# Editing a nanobody against PurS

The nanobody covers a patch of PurS, a subunit of phosphoribosylformylglycinamidine synthase, where a helix lies beside β-strands and their adjoining loops. Lysines and acidic residues mingle there with aliphatic and aromatic side chains.

Target sequence: MEITVNIFFKEGVLDPQGKAIQKALHSLNFHKVSEVKIAKQIKIKLDEKDKEKAKKEVIQMCEELLVNSVIEDYELVL

Starting nanobody: DVQLVESGGGLVQPGGSLRLSCAASGFTDNLRIMGWFRQAPGKEREFIGAINVVVGTTYYAVSEKGRFTISRDNSKNTLYLQMNSLRPEDTAVYYCAATTIISTGVQYPSLYSYWGQGTLVTVSS

Here is the predicted structure of the unmutated complex.
Amino acid sequence: MEITVNIFFKEGVLDPQGKAIQKALHSLNFHKVSEVKIAKQIKIKLDEKDKEKAKKEVIQMCEELLVNSVIEDYELVL
Amino acid sequence: DVQLVESGGGLVQPGGSLRLSCAASGFTDNLRIMGWFRQAPGKEREFIGAINVVVGTTYYAVSEKGRFTISRDNSKNTLYLQMNSLRPEDTAVYYCAATTIISTGVQYPSLYSYWGQGTLVTVSS
């Protein structure tokens, strides 16, 4: 089974890569850009057939390793 | 695609108890956090508490932790708010909210993508 996790900065947290890209886009005359946000997507294949059990395991992986809960939020897809 | 419907509101005397229900329907499989908020006339929406619907962890506003209890019935996709020792200042419209996002910022309304229409609770003698 494959579970996808989208990880992104919390509202109000500085996104340095997003800010750098926004500045670069303005320098290229894309002046209507008001914000750029960068997120990461982690795709996890695990040998589990029980969908609910797999979701709980992936959440635990996020809480223990994959996500810095101080500055990030996350969302499971599938 | 997700709909939330609150029920159980009404008139109750000070010191009384009331249990609110929030029925979730539609594409609910991806919901991760459900919460309760309230809004008194002329005030901003106030966080009451939330639950992670996958692992069962509950979160409460500090001011409400001792009187209010959040629980859930997984088989019915229903969130409950048990309110005890009600006071006139608890008079408000109570809202159920939900999100697909897992966050430690459960107190912020902006986390929640889905909202019910609200149920009125009036605490008066």

All structures and outcomes here come from computational prediction and assessment of the interface, not from measurement. Numbering is sequential along each chain and follows no antibody scheme. Each candidate is built on the best design so far.

## G105→D

Against the starting design, G105→D has a large advantage in predicted binding. The glycine, in the binder's CDR3, only grazes target loop residue K10, whereas aspartate rests against that lysine and forms a salt bridge. Binder I101 also gains contact with target E75. The ion pair probably outweighs the cost of approaching the like-charged target D73. The edit is carried forward.

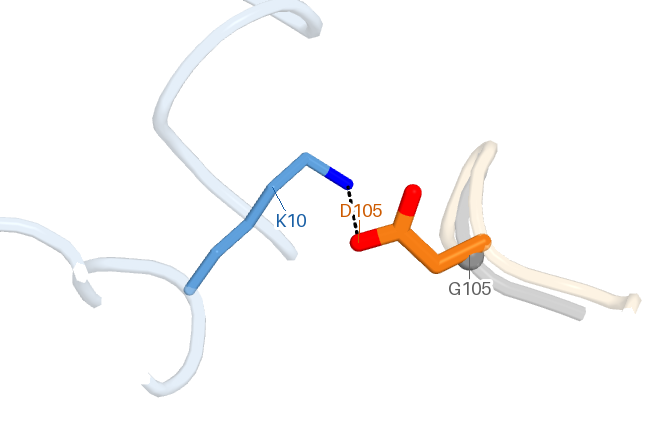
G105→D beside target K10, with the old side chain gray, the new one orange and target residues blue. The close-ups each come from a single predicted structure, whose polar contacts are dashed; the discussion ignores those that don't recur across predictions.

## T104→P/S110→N

The T104→P/S110→N candidate is predicted to engage PurS far less strongly than the best design so far. In CDR3, T104 had hydrogen-bonded to target K10 and the backbone of target S69, while S110 only brushed target E11. The candidate cannot be placed reliably. Proline removes a hydroxyl and constrains the backbone, a plausible cause, but the edits are not tested separately.

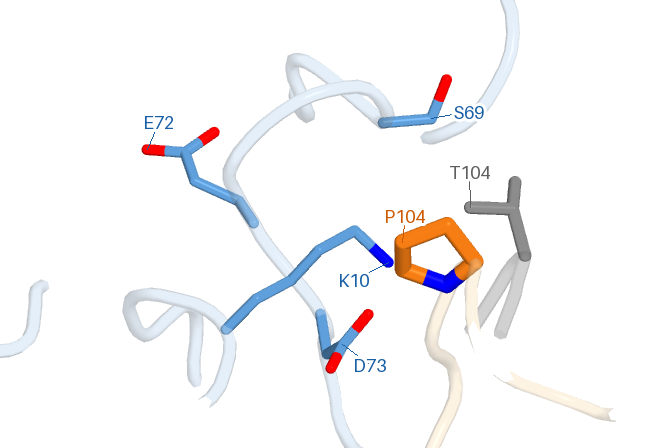
T104→P laid onto the earlier pose, with target K10, S69, E72 and D73.

## I101→F

Computationally, the binder carrying I101→F binds less well than the best design so far. This CDR3 isoleucine lies across target strand residues F8, D73 and E75. Phenylalanine keeps F8 and E75 but loses D73, suggesting that a flat ring fits here less well than a branched chain.

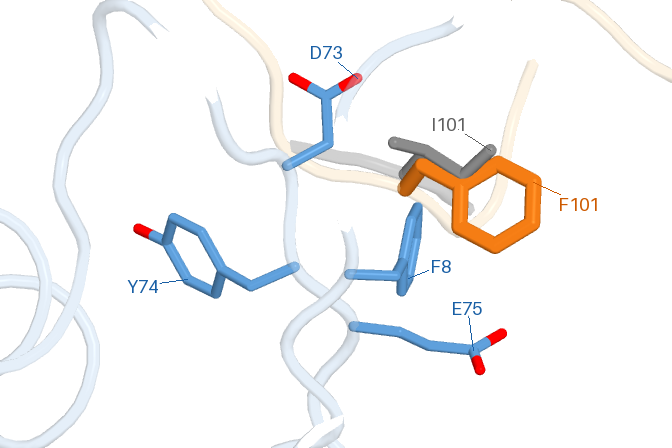
I101→F with target F8, D73, Y74 and E75.

## S103→L

S103→L leaves a large predicted advantage with the best design so far. The CDR3 serine nestles against target D73 and hydrogen-bonds to both it and target K10. With leucine, no dependable binding arrangement emerges. Its side chain cannot make those bonds and is probably too bulky for this polar niche.

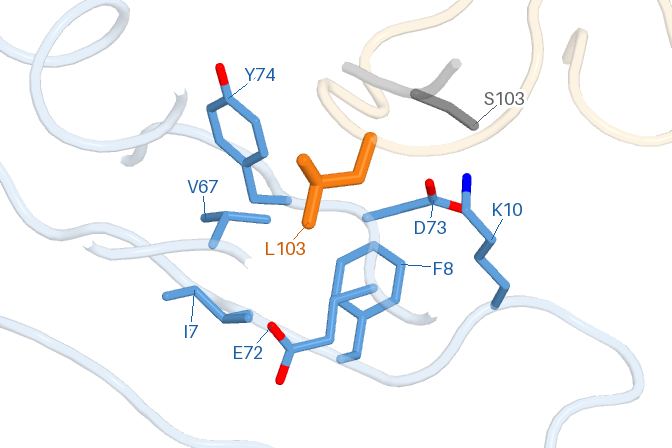
S103→L laid onto the earlier pose, among target residues including F8, K10 and D73.

## I102→V

The I102→V candidate is expected to hold PurS far less strongly than the best design so far. Valine preserves this CDR3 position's packing and backbone-to-backbone hydrogen bond with target Y74, but no longer reaches I59 on the target helix. Binder D29 loses a salt bridge to target K55, and binder T100 replaces I101 against target E75. Isoleucine's extra carbon seems to let the loop span strand and helix.

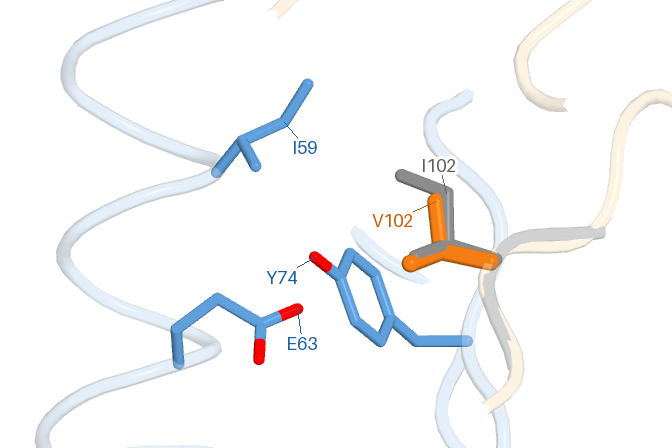
I102→V with target I59, E63 and Y74.

## R32→Q/V54→T

In modelled binding, R32→Q/V54→T compares favorably with the best design so far. In CDR1, R32 held a positive charge near target K55; neutral glutamine merely skims K55 and I59. In CDR2, threonine keeps valine's contacts with target K56 and I59 and adds K55.

Binder D29 trades its salt bridge with target K55 for a backbone hydrogen bond and escapes the like charge of target E52, while binder T104 loses its bond to target S69. Relief of repulsion may explain the gain, though this candidate alone cannot divide the credit. Both edits are carried forward.

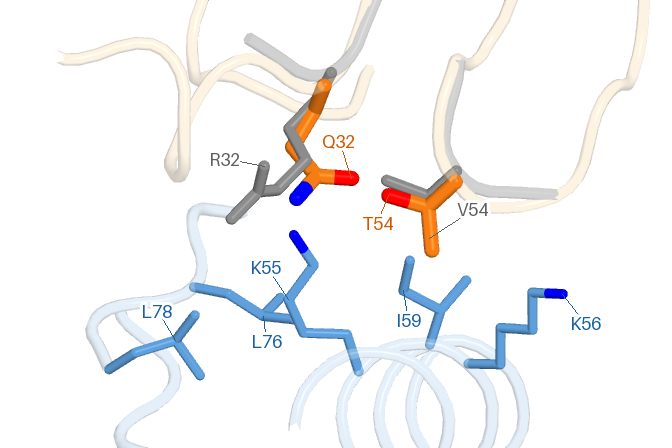
R32→Q/V54→T with target K55, K56, I59, L76 and L78.

## S103→G

Between S103→G and the best design so far, predicted binding heavily favors the latter. Glycine gives up serine's hydrogen bonds to target K10 and D73 and scarcely meets either. Packing also disappears between binder D105 and target K10, and between binder T100 and target E75. Since smaller and larger replacements both fare badly, the hydroxyl itself probably matters.

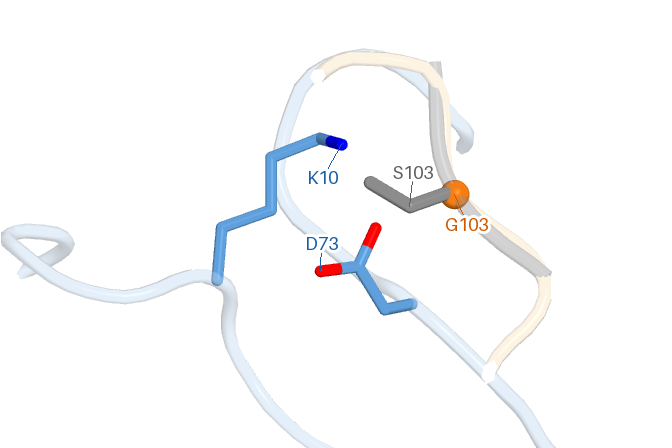
S103→G with target K10 and D73.

## T54→Y/D105→Q

The T54→Y/D105→Q candidate is predicted to engage the target much more weakly than the best design so far. Tyrosine retains threonine's helix contacts and adds hydrogen bonds to target E52, although binder V55 loses target I59. Glutamine still lies against target K10 and removes the like charge near D73, but forfeits the salt bridge. That loss is a likely contributor, though the tyrosine may share responsibility.

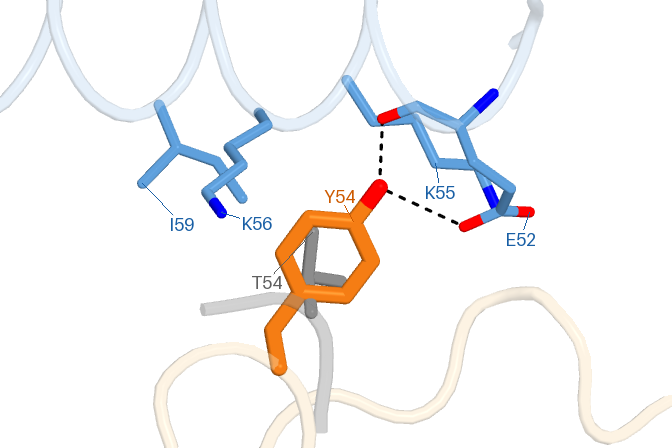
T54→Y with target E52, K55, K56 and I59.

## I101→W

By computation, I101→W binds unfavorably compared with the best design so far. Tryptophan keeps isoleucine's contacts with target F8 and D73 and adds Y74 and E75, while binder T100 loses its packing against E75. The contacts do not readily explain the decline, but it echoes the result with phenylalanine.

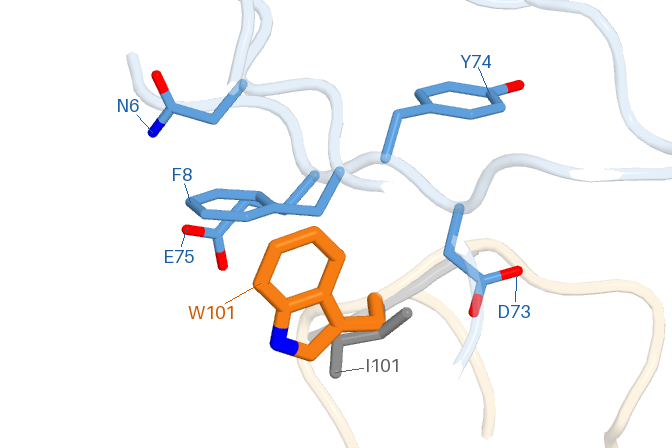
I101→W with target N6, F8, D73, Y74 and E75.

## I101→V/S103→H

For I101→V/S103→H, the predicted advantage goes to the best design so far by a wide margin. The new contacts are unknown because the modelled complex is uncertain. Valine shortens the side chain that met target F8 and D73, and histidine puts a ring where serine bonded to K10 and D73. Earlier results make the serine's loss suspect, without clearing valine.

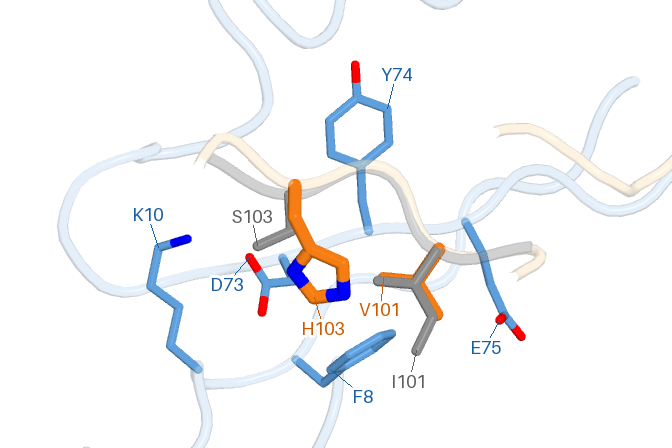
I101→V/S103→H with target F8, K10, D73, Y74 and E75.

## I101→W/S103→Y

The I101→W/S103→Y candidate is expected to bind far less strongly than the best design so far. It finds no trustworthy placement, perhaps because two large rings crowd the surface around target F8, K10 and D73 that isoleucine and serine occupied. Tryptophan alone is less damaging, so tyrosine probably adds to the penalty.

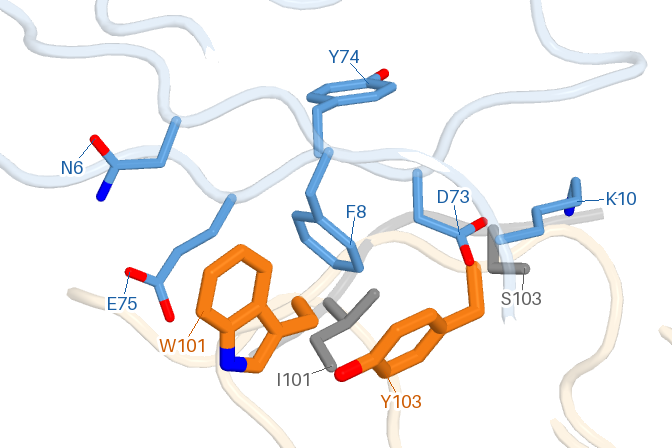
I101→W/S103→Y with target residues including F8, K10 and D73.

## Q32→G

Computationally, the binder carrying Q32→G binds better than the best design so far. Glutamine made only glancing contact with target K55 and I59, and glycine has no lasting contact at all. Binder T100 also loses its packing against target E75. The contacts do not explain the gain, though CDR1 may settle more easily without the side chain. The edit is carried forward.

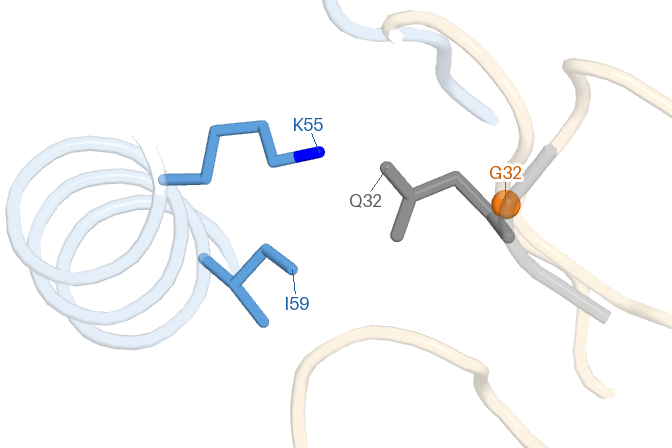
Q32→G with target K55 and I59.

## T104→S

T104→S against the best design so far is a tie in predicted binding. Serine preserves the hydrogen bond to target K10, although binder D105 no longer lies snugly against that lysine. Threonine's methyl group appears dispensable, but with no gain, T104 stays.

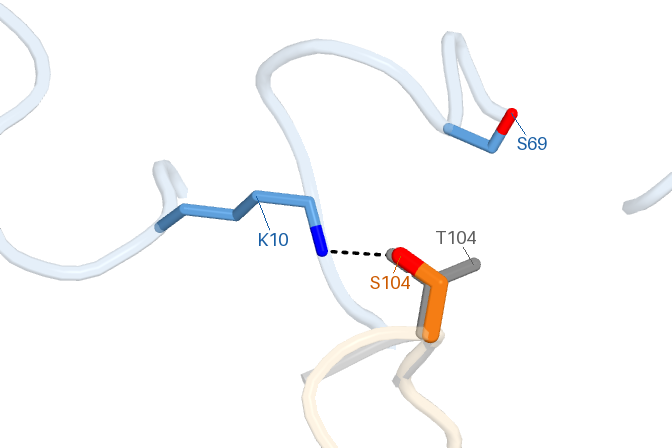
T104→S with target K10 and S69.

## T54→V

The T54→V candidate is predicted to engage PurS about as strongly as the best design so far. The restored valine, similar in shape to threonine, meets the same target residues, K55, K56 and I59. This suggests that the earlier paired gain owed more to replacing binder R32. T54 is retained.

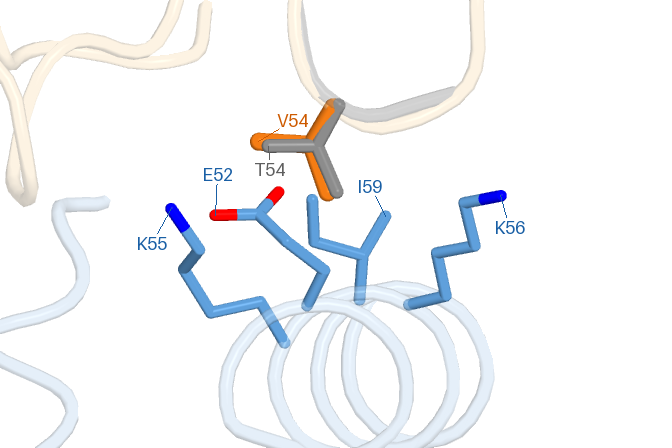
T54→V with target E52, K55, K56 and I59.

## T54→I

In the model, T54→I binds comparably to the best design so far. Isoleucine, like threonine, leans on target K55, K56 and I59. The lysines' hydrocarbon stems and I59 apparently accommodate any of these β-branched side chains. The edit is not adopted.

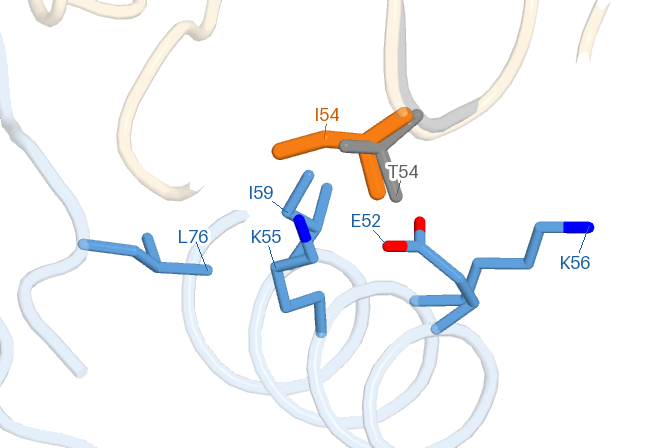
T54→I with target E52, K55, K56, I59 and L76.

## D105→K

D105→K is at a large predicted disadvantage to the best design so far. The salt bridge to target K10 vanishes, the new lysine lies against target F8 and D73, and the nanobody shifts. Binder N30 and I102 gain hydrogen bonds to target E52 and L76 respectively, but binder D29 loses its links to target K51 and K55, and binder T54 loses K55. Complementing K10 seems to matter more here than complementing D73.

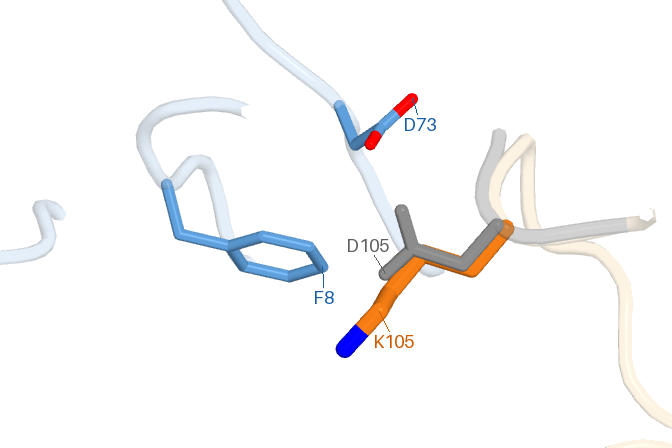
D105→K with target F8 and D73, the old binder laid onto the new pose.

## S110→R

The S110→R candidate is expected to bind about as strongly as the best design so far. Arginine turns serine's faint contact with target E11 into a salt bridge. The cost of desolvating and ordering a flexible side chain may cancel the attraction. S110 stays.

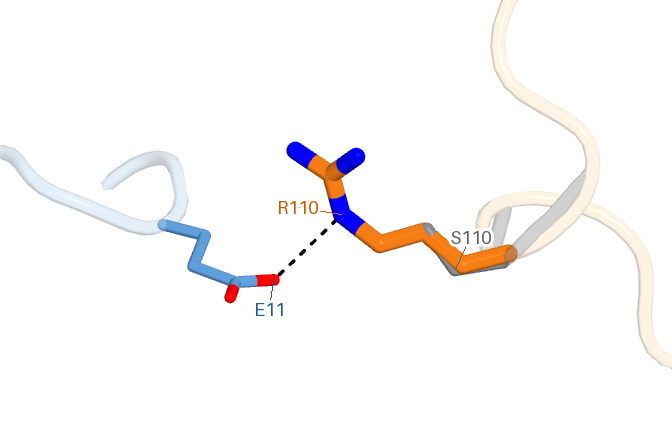
S110→R with target E11.

## The resulting design

The best design overall carries R32→G/V54→T/G105→D. Its interface is modelled with confidence, and its predicted binding is far better than the starting nanobody's.

Final sequence: DVQLVESGGGLVQPGGSLRLSCAASGFTDNLGIMGWFRQAPGKEREFIGAINVTVGTTYYAVSEKGRFTISRDNSKNTLYLQMNSLRPEDTAVYYCAATTIISTDVQYPSLYSYWGQGTLVTVSS

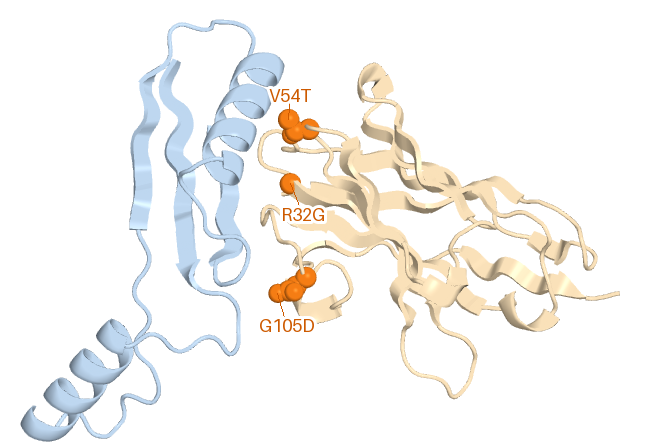
The final complex, with the target pale blue, the binder pale orange and side chains that differ from the start as orange spheres.

## What PurS wants from a binder

The predictions favor an interface carried by CDR3. Binder I101 lies against target F8 and D73, and binder I102 reaches target I59 while pairing with the backbone of Y74. Target K10 is best met by a polar cluster from the binder: serine at 103, threonine or serine at 104, and negatively charged aspartate at 105.

Along the target helix, they accept threonine, valine or isoleucine at binder position 54, and favor glycine at 32, where arginine sets a like charge beside target K55. A salt bridge from binder position 110 adds no clear benefit. In the binder, the predictions argue against aromatic rings at 101, shortening 102, enlarging or removing the side chain at 103, and reversing the charge at 105. Proline at 104 and glutamine at 105 are also suspect, though each appears only alongside another edit.